# Substitutions in a nanobody designed against a Rieske domain

The starting nanobody covered a short loop and the adjoining strand on a Rieske 2Fe-2S domain-containing protein from Paraburkholderia, a surface that mixes hydrophobic and acidic side chains. All structures and binding effects described here were computed, and none was measured experimentally.

Target sequence: MAAGTKDDDGCSPPSGRDAPSNAPQSAPWVDVMDADDLWIGDMIEAQTVVGPLLLVNIDGSVHAYENRCPHKGGRLSEGEFVNGVIVCPNHRWEFCAHSGRGINPAGAQLNRYAVQIVDGRILIAARTP

Starting nanobody: QVQLVESGGGLVQAGGSLRLSCAASESTLSIISTGWFRQAPGPEREFVATIQSINGGTYYRNSVKGRFTISRDNAKNTVYLQMNNMKPEDTAVYYCAAKVRLSPRVGLIKIYWGQGTQVTVSS

This is the structural model for those sequences.
Amino acid sequence: MAAGTKDDDGCSPPSGRDAPSNAPQSAPWVDVMDADDLWIGDMIEAQTVVGPLLLVNIDGSVHAYENRCPHKGGRLSEGEFVNGVIVCPNHRWEFCAHSGRGINPAGAQLNRYAVQIVDGRILIAARTP
Amino acid sequence: QVQLVESGGGLVQAGGSLRLSCAASESTLSIISTGWFRQAPGPEREFVATIQSINGGTYYRNSVKGRFTISRDNAKNTVYLQMNNMKPEDTAVYYCAAKVRLSPRVGLIKIYWGQGTQVTVSS
């Protein structure tokens, strides 16, 4: 009955201020896929020049991460995506799909890419130094 | 090489129910997810519901939550859409679609679509 709530895990839908509008203006954008091909509830791998990406669609909101669990390098796309939570197939580490923050265990973080949808295409910002 | 056959459409009074079926041809291809989409005159084809193959997770358009239920019968290779408390705005051609991974190494995917089935809700 503890009130140690899930609200403190940082796995709430973003307020809109968390949108990729914070991406660097000059970052090169990499074309990934047709946005219509990533359905609500999907978690899929896409191969890009920056490596394998994990793409998720949460209620129309697209998020992109490195398709690699920080624990032992598991392919997250082969795991589960349920109720906004990504579960690594290897040791079942859990991550918030909205932010990439670890839920179980806390403190881990997926490498996140900024996302933009332009002319029906999903683009991600390549990292810059 | 997945063929999808929809059935169960028709005319229903507002407040009524229909169940759509989407039978998939037997295939060795890896289906990632199956979904129902609909198209009314004018608007683009819109998402209704999806079901994920790995864990059976389901996702719904907000306007149908609590009224529609997507489910899968793996033995029959069939996905269903149970539509309850139907409204005139649910009138559309309903399409079944399956997203298939063609190549696990390069992540190549393809979407197969059914022919569509008309659903009409009279007020």

Residues are numbered sequentially along each chain, without an antibody numbering scheme. Each variant was compared with its parent, the best design up to that point. Substitutions always refer to the binder.

## 1. Q52→D + V106→A

In CDR2, Q52 lay against target G41 and hydrogen-bonded to its backbone and to target D42, while V106 in CDR3 grazed target Q47. The pair was predicted to be strongly deleterious. No reliable binding mode emerged, possibly because aspartate brought a negative charge beside target D42.

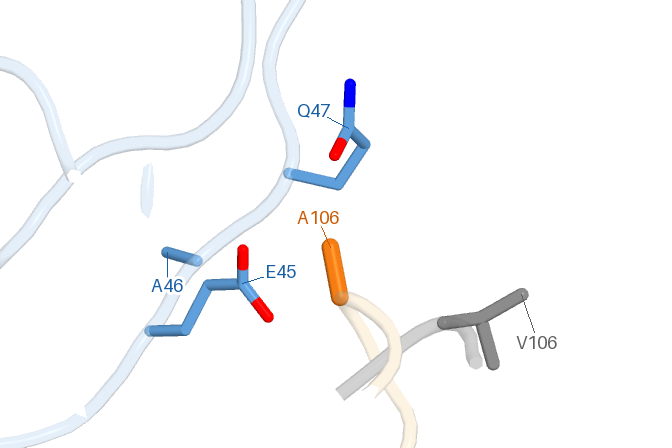
V106→A beside target E45, A46 and Q47, with the old side chain in gray, the new one in orange and target residues in blue. In every panel, a dashed line is a polar contact in that particular model; the text follows the consensus of the predictions, so the two can differ.

## 2. K99→S

K99 in CDR3 formed a salt bridge with target D42, hydrogen-bonded to the target D37 backbone and rested on target W39. Serine was predicted to be deleterious. Only the tryptophan contact survived, suggesting that this position needs length and positive charge.

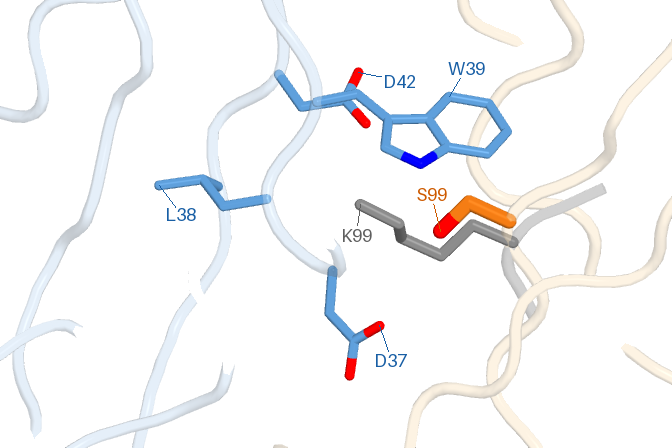
K99→S with target D37, L38, W39 and D42.

## 3. G35→N + G107→Y

G35 in CDR1 brushed target W39, and G107 in CDR3 brushed target E45. The prediction was strongly deleterious, and the complex could not be modelled with confidence. Either larger side chain may have crowded the interface.

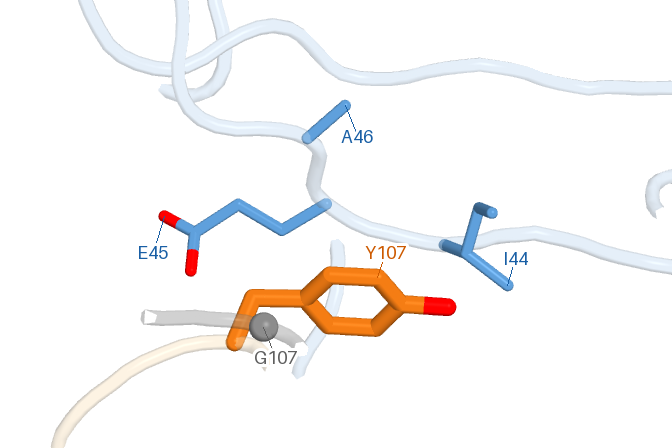
G107→Y near target I44, E45 and A46.

## 4. T50→G + A98→S

T50 in CDR2 packed against target W39 and hydrogen-bonded to the target I40 backbone, whereas A98 in CDR3 only skimmed that tryptophan. Together the substitutions were predicted to be deleterious. S98 remained marginal and G50 made no lasting contact, so removal of the threonine was the likelier cause.

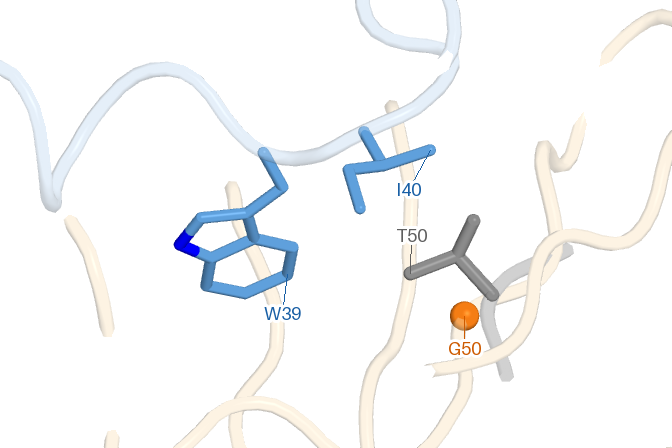
T50→G beside target W39 and I40.

## 5. Y59→F + G107→P

Y59 in CDR2 covered target I40 and G41, and G107 lightly touched target E45. This combination was predicted to be beneficial and became the parent. F59 kept the tyrosine's contacts, while P107 packed against target E45 and Q47. Proline may also have stiffened CDR3, although the two contributions were not separated.

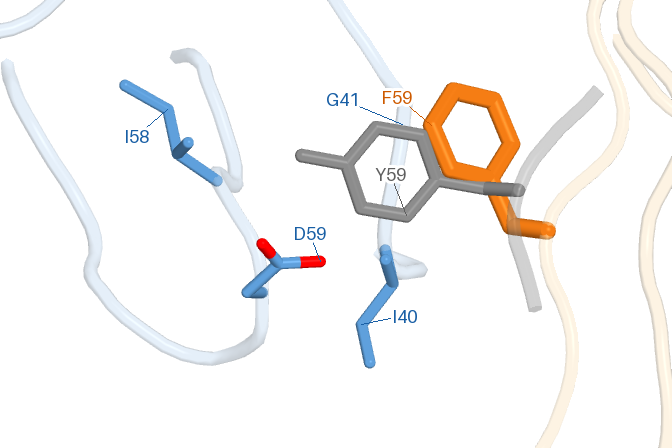
Y59→F with target I40, G41, I58 and D59.

## 6. Q52→R

In the new parent, Q52 hydrogen-bonded to target D42. Arginine was predicted to be beneficial and was carried forward. It hydrogen-bonded to the backbones of target M43 and G79 and lay against target M43 and F81. Binder I54, N55 and F59 also gained contacts with target E78, E80 and F81, respectively. The long side chain apparently helped CDR2 reach a second segment of the target.

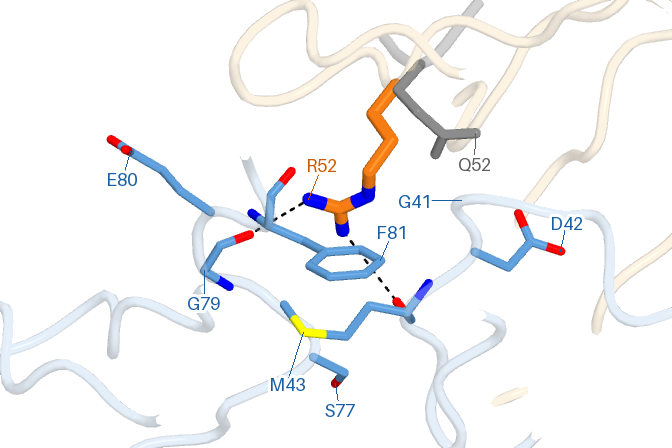
Q52→R among target G41, D42, M43, G79 and F81.

## 7. G35→R

G35 made only glancing contact with target W39. A strongly deleterious effect was predicted for arginine, with no dependable placement of the nanobody. Like variant 3, this suggested little room for a side chain beside the tryptophan.

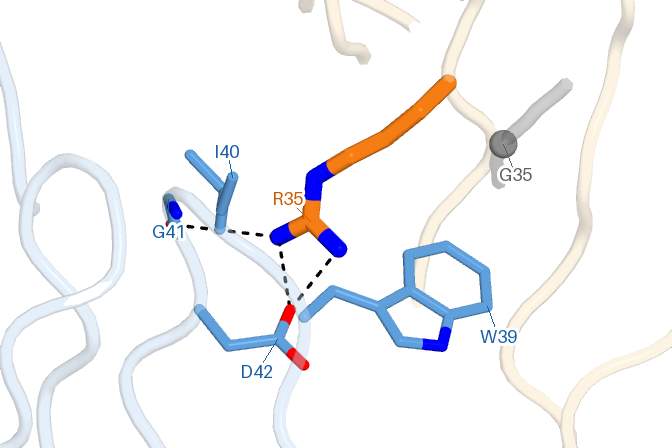
G35→R near target W39, I40, G41 and D42.

## 8. G57→A + I109→Y

G57 in CDR2 grazed target F81, and I109 in CDR3 rested on target I44. The pair was predicted to be beneficial, and both substitutions entered the parent. A57 packed against target V82, Y109 kept the I44 contact while hydrogen-bonding to the target E45 backbone, and binder R101 formed a salt bridge with target E45. These gains evidently outweighed losing the hydrogen bond from binder S33 to target D42 and the packing of binder R52 on target M43.

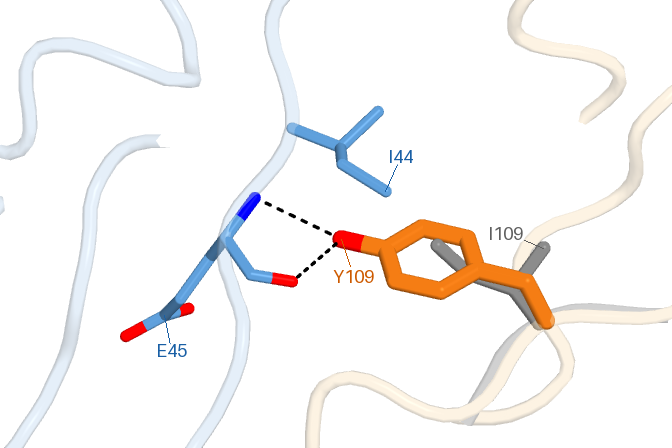
I109→Y beside target I44 and E45.

## 9. F59→Q

F59 now spanned target I40, G41 and F81. Glutamine was predicted to be strongly deleterious. Of these contacts it retained only G41, and binder R52 and A57 lost their packing against target F81 and V82. The ring probably supported this whole hydrophobic cluster in a way a flexible amide could not.

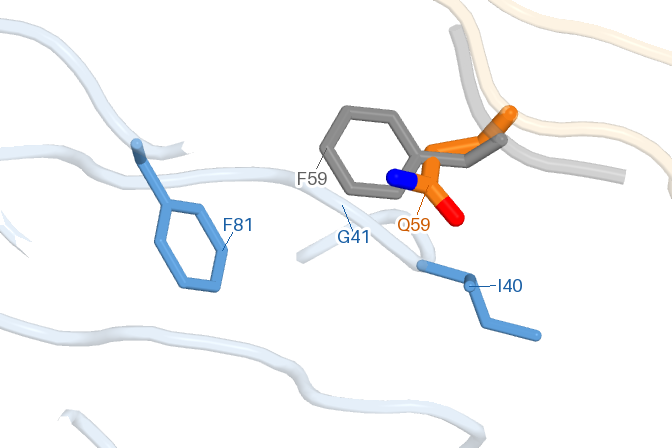
F59→Q with target I40, G41 and F81.

## 10. S33→D + R101→K

S33 in CDR1 lay against target W39, while R101 in CDR3 paired with target E45 despite the nearby positive charge of target R75. The variant was predicted to be highly deleterious. D33 still touched the tryptophan but sat near target D42, K101 made no persistent contact, and binder R52 let go of target G79 and F81. Charge repulsion and the lost salt bridge could both have contributed.

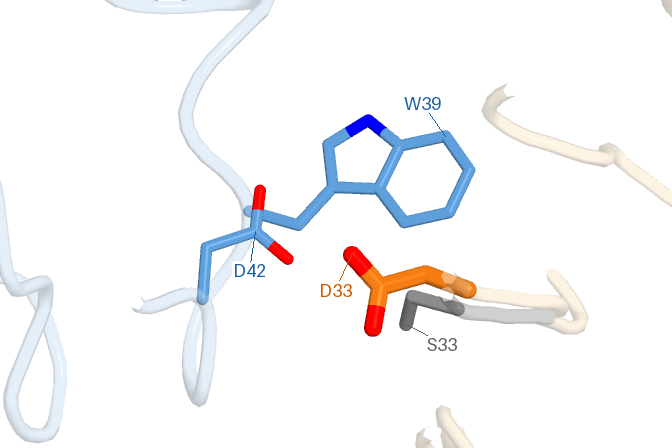
S33→D beside target W39 and D42.

## 11. T34→R + R52→G

T34 in CDR1 skimmed target W39, and R52 engaged target F81 and the backbones of target M43 and G79. Replacing both was predicted to be strongly deleterious. R34 stayed peripheral, G52 had no stable contact, and binder N55, A57 and F59 lost their contacts with target E80, V82 and F81. Removing R52 most plausibly released this side of the interface.

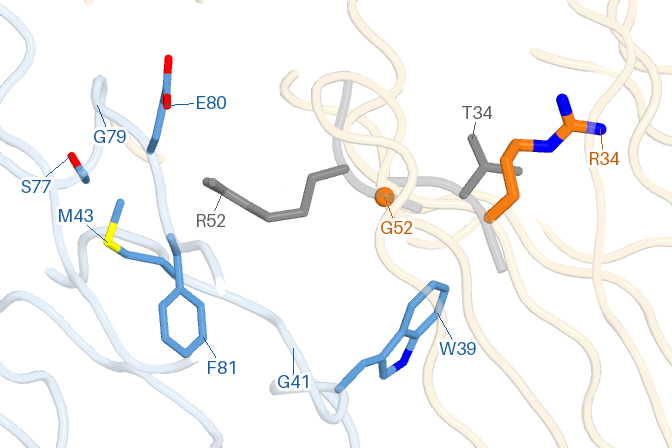
R52→G and T34→R with target W39, M43, G79 and F81.

## 12. R52→P + F59→V

R52 and F59 both leaned on target F81, with R52 also bonding to the target backbone and F59 covering target I40 and G41. The predicted effect was severely deleterious. P52 made no sustained contact, V59 reached only target I40, and the binder R101 salt bridge disappeared. Both replacements were probably too short, and proline cannot donate hydrogen bonds.

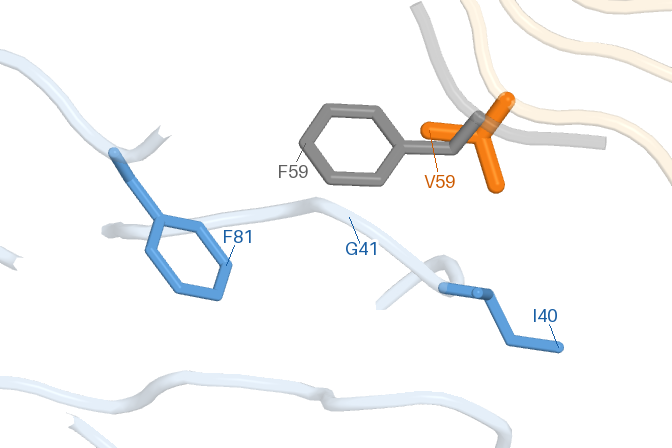
F59→V with target I40, G41 and F81.

## 13. S33→A + F59→Y

S33 contacted target W39, and F59 sat against target I40, G41 and F81. These conservative substitutions were predicted to be strongly deleterious. A33 preserved its contact, but Y59 traded packing on target I40 and F81 for a hydrogen bond to the F81 backbone, and binder R52 lost its bond to target G79. The added hydroxyl may have displaced the ring, though an effect of alanine could not be excluded.

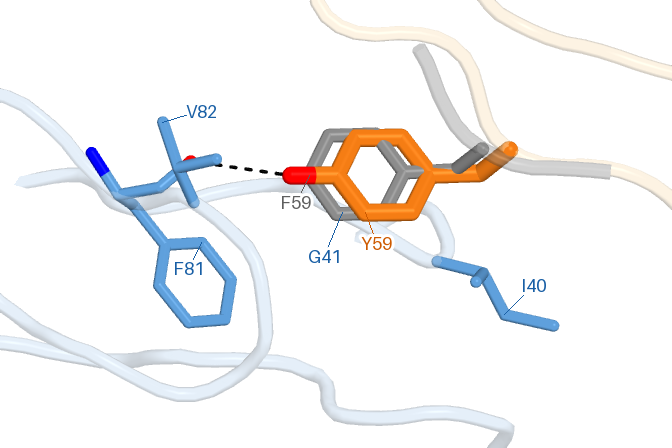
F59→Y with target I40, G41, F81 and V82.

## 14. Y109→Q

Y109 packed against target I44 and hydrogen-bonded to the target E45 backbone. The prediction for glutamine was deleterious. It only brushed those residues, while binder R101 lost its salt bridge and binder R52 its contact with target F81. Hydrogen-bonding ability without the ring's bulk seemed insufficient here.

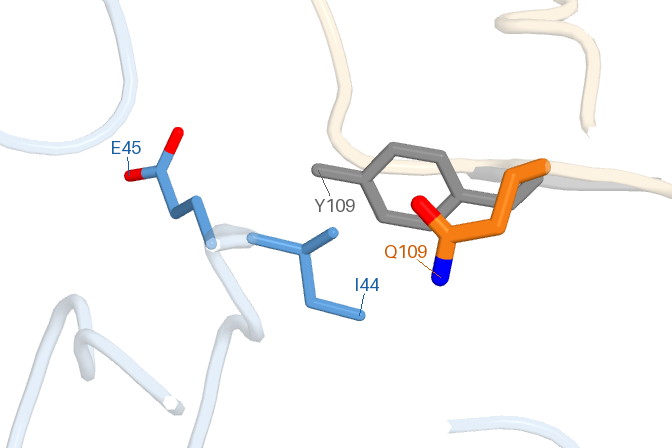
Y109→Q beside target I44 and E45.

## 15. R52→G + F59→L

R52 bridged target M43, G79 and F81, and F59 linked target F81 with I40 and G41. Changing them together was predicted to be strongly deleterious, and no credible complex was obtained. Glycine presumably removed the backbone hydrogen bonds, leaving the suitability of leucine alone unresolved.

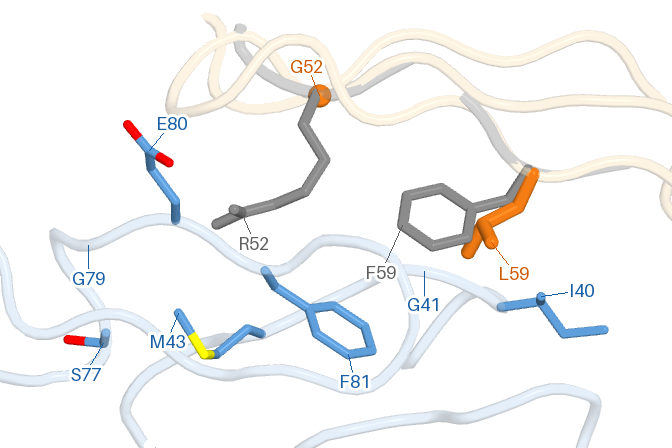
F59→L and R52→G laid onto the parent's pose, with target I40, G41, M43, G79 and F81.

## 16. S33→T + K99→R

S33 and K99 both touched target W39, and K99 also held target D42 and the target D37 backbone. The pair was predicted to be neutral, so the parent was retained. T33 added a hydrogen bond to target D42, R99 kept the lysine's interactions and reached target I44, and binder R52 bonded to the target G41 backbone. These gains may have been offset by losing the binder R101 salt bridge and the contact between binder P107 and target A46.

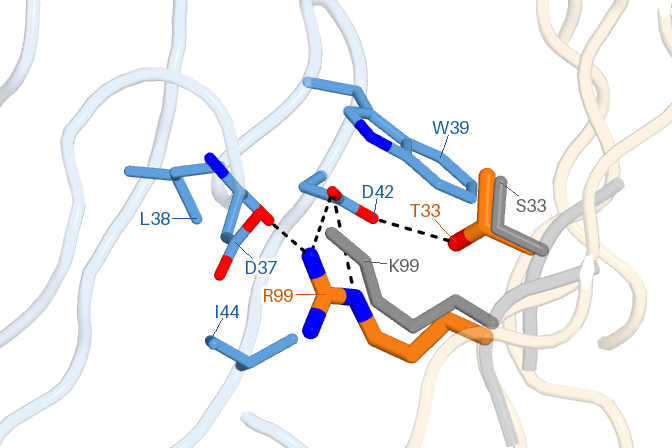
K99→R and S33→T with target D37, W39, D42 and I44.

## 17. T50→I + Y109→D

T50 packed on target W39 and bonded to the target I40 backbone, while Y109 engaged target I44 and E45. This variant was predicted to be strongly deleterious. I50 kept the packing without the hydrogen bond, and D109 merely grazed target I44. Binder R52 exchanged its bond to target G79 for one to G41, and binder N55 and A57 lost target E80 and V82. The missing threonine hydroxyl and the acid in place of a ring were both plausible causes.

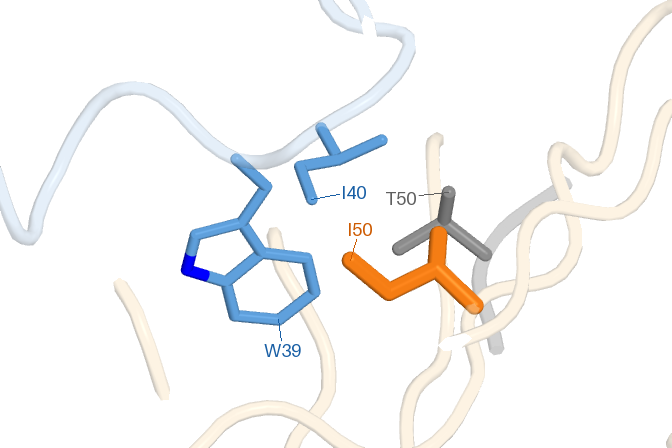
T50→I beside target W39 and I40.

## What the predictions favor on this target

The best design was variant 8, which carried Q52→R + G57→A + Y59→F + G107→P + I109→Y. Its interface was modelled confidently, and it was predicted to be a large improvement on the starting nanobody.

Final nanobody: QVQLVESGGGLVQAGGSLRLSCAASESTLSIISTGWFRQAPGPEREFVATIRSINGATFYRNSVKGRFTISRDNAKNTVYLQMNNMKPEDTAVYYCAAKVRLSPRVPLYKIYWGQGTQVTVSS

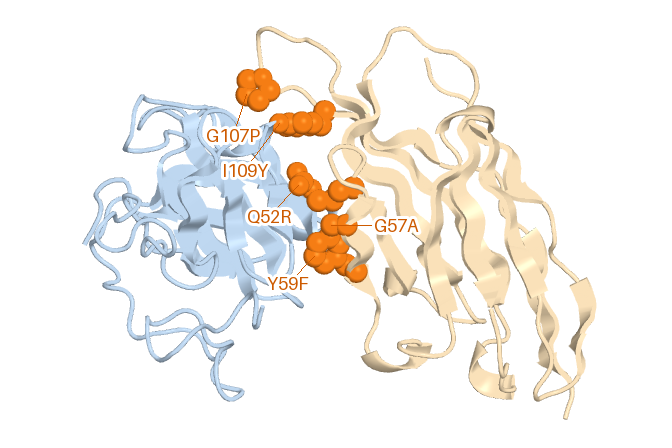
The whole final complex, with the target in pale blue, the binder in pale orange and side chains that differ from the start as orange spheres.

The predictions favor enclosing target W39, here with binder S33, F37, T50, A97, K99 and I111, while binder F47 covers target I40. Position 99 suits a long cation facing target D42, and position 50 appears to suit threonine, which both packs and hydrogen-bonds. In CDR2, arginine at 52 reaches the backbones of target M43 and G79, and phenylalanine at 59 joins target I40 to F81. In CDR3, tyrosine at 109 covers target I44 and bonds to the E45 backbone, with binder R101 pairing with that glutamate. A57 and P107 add packing at the edges, although neither was tested alone.

The predictions argue against side chains at binder position 35 as large as those tried, short residues at 52 or 99, and polar replacements for the rings at 59 and 109. Acids at 33, 52 or 109 also appear best avoided on this acidic surface, although each was tested only alongside another substitution.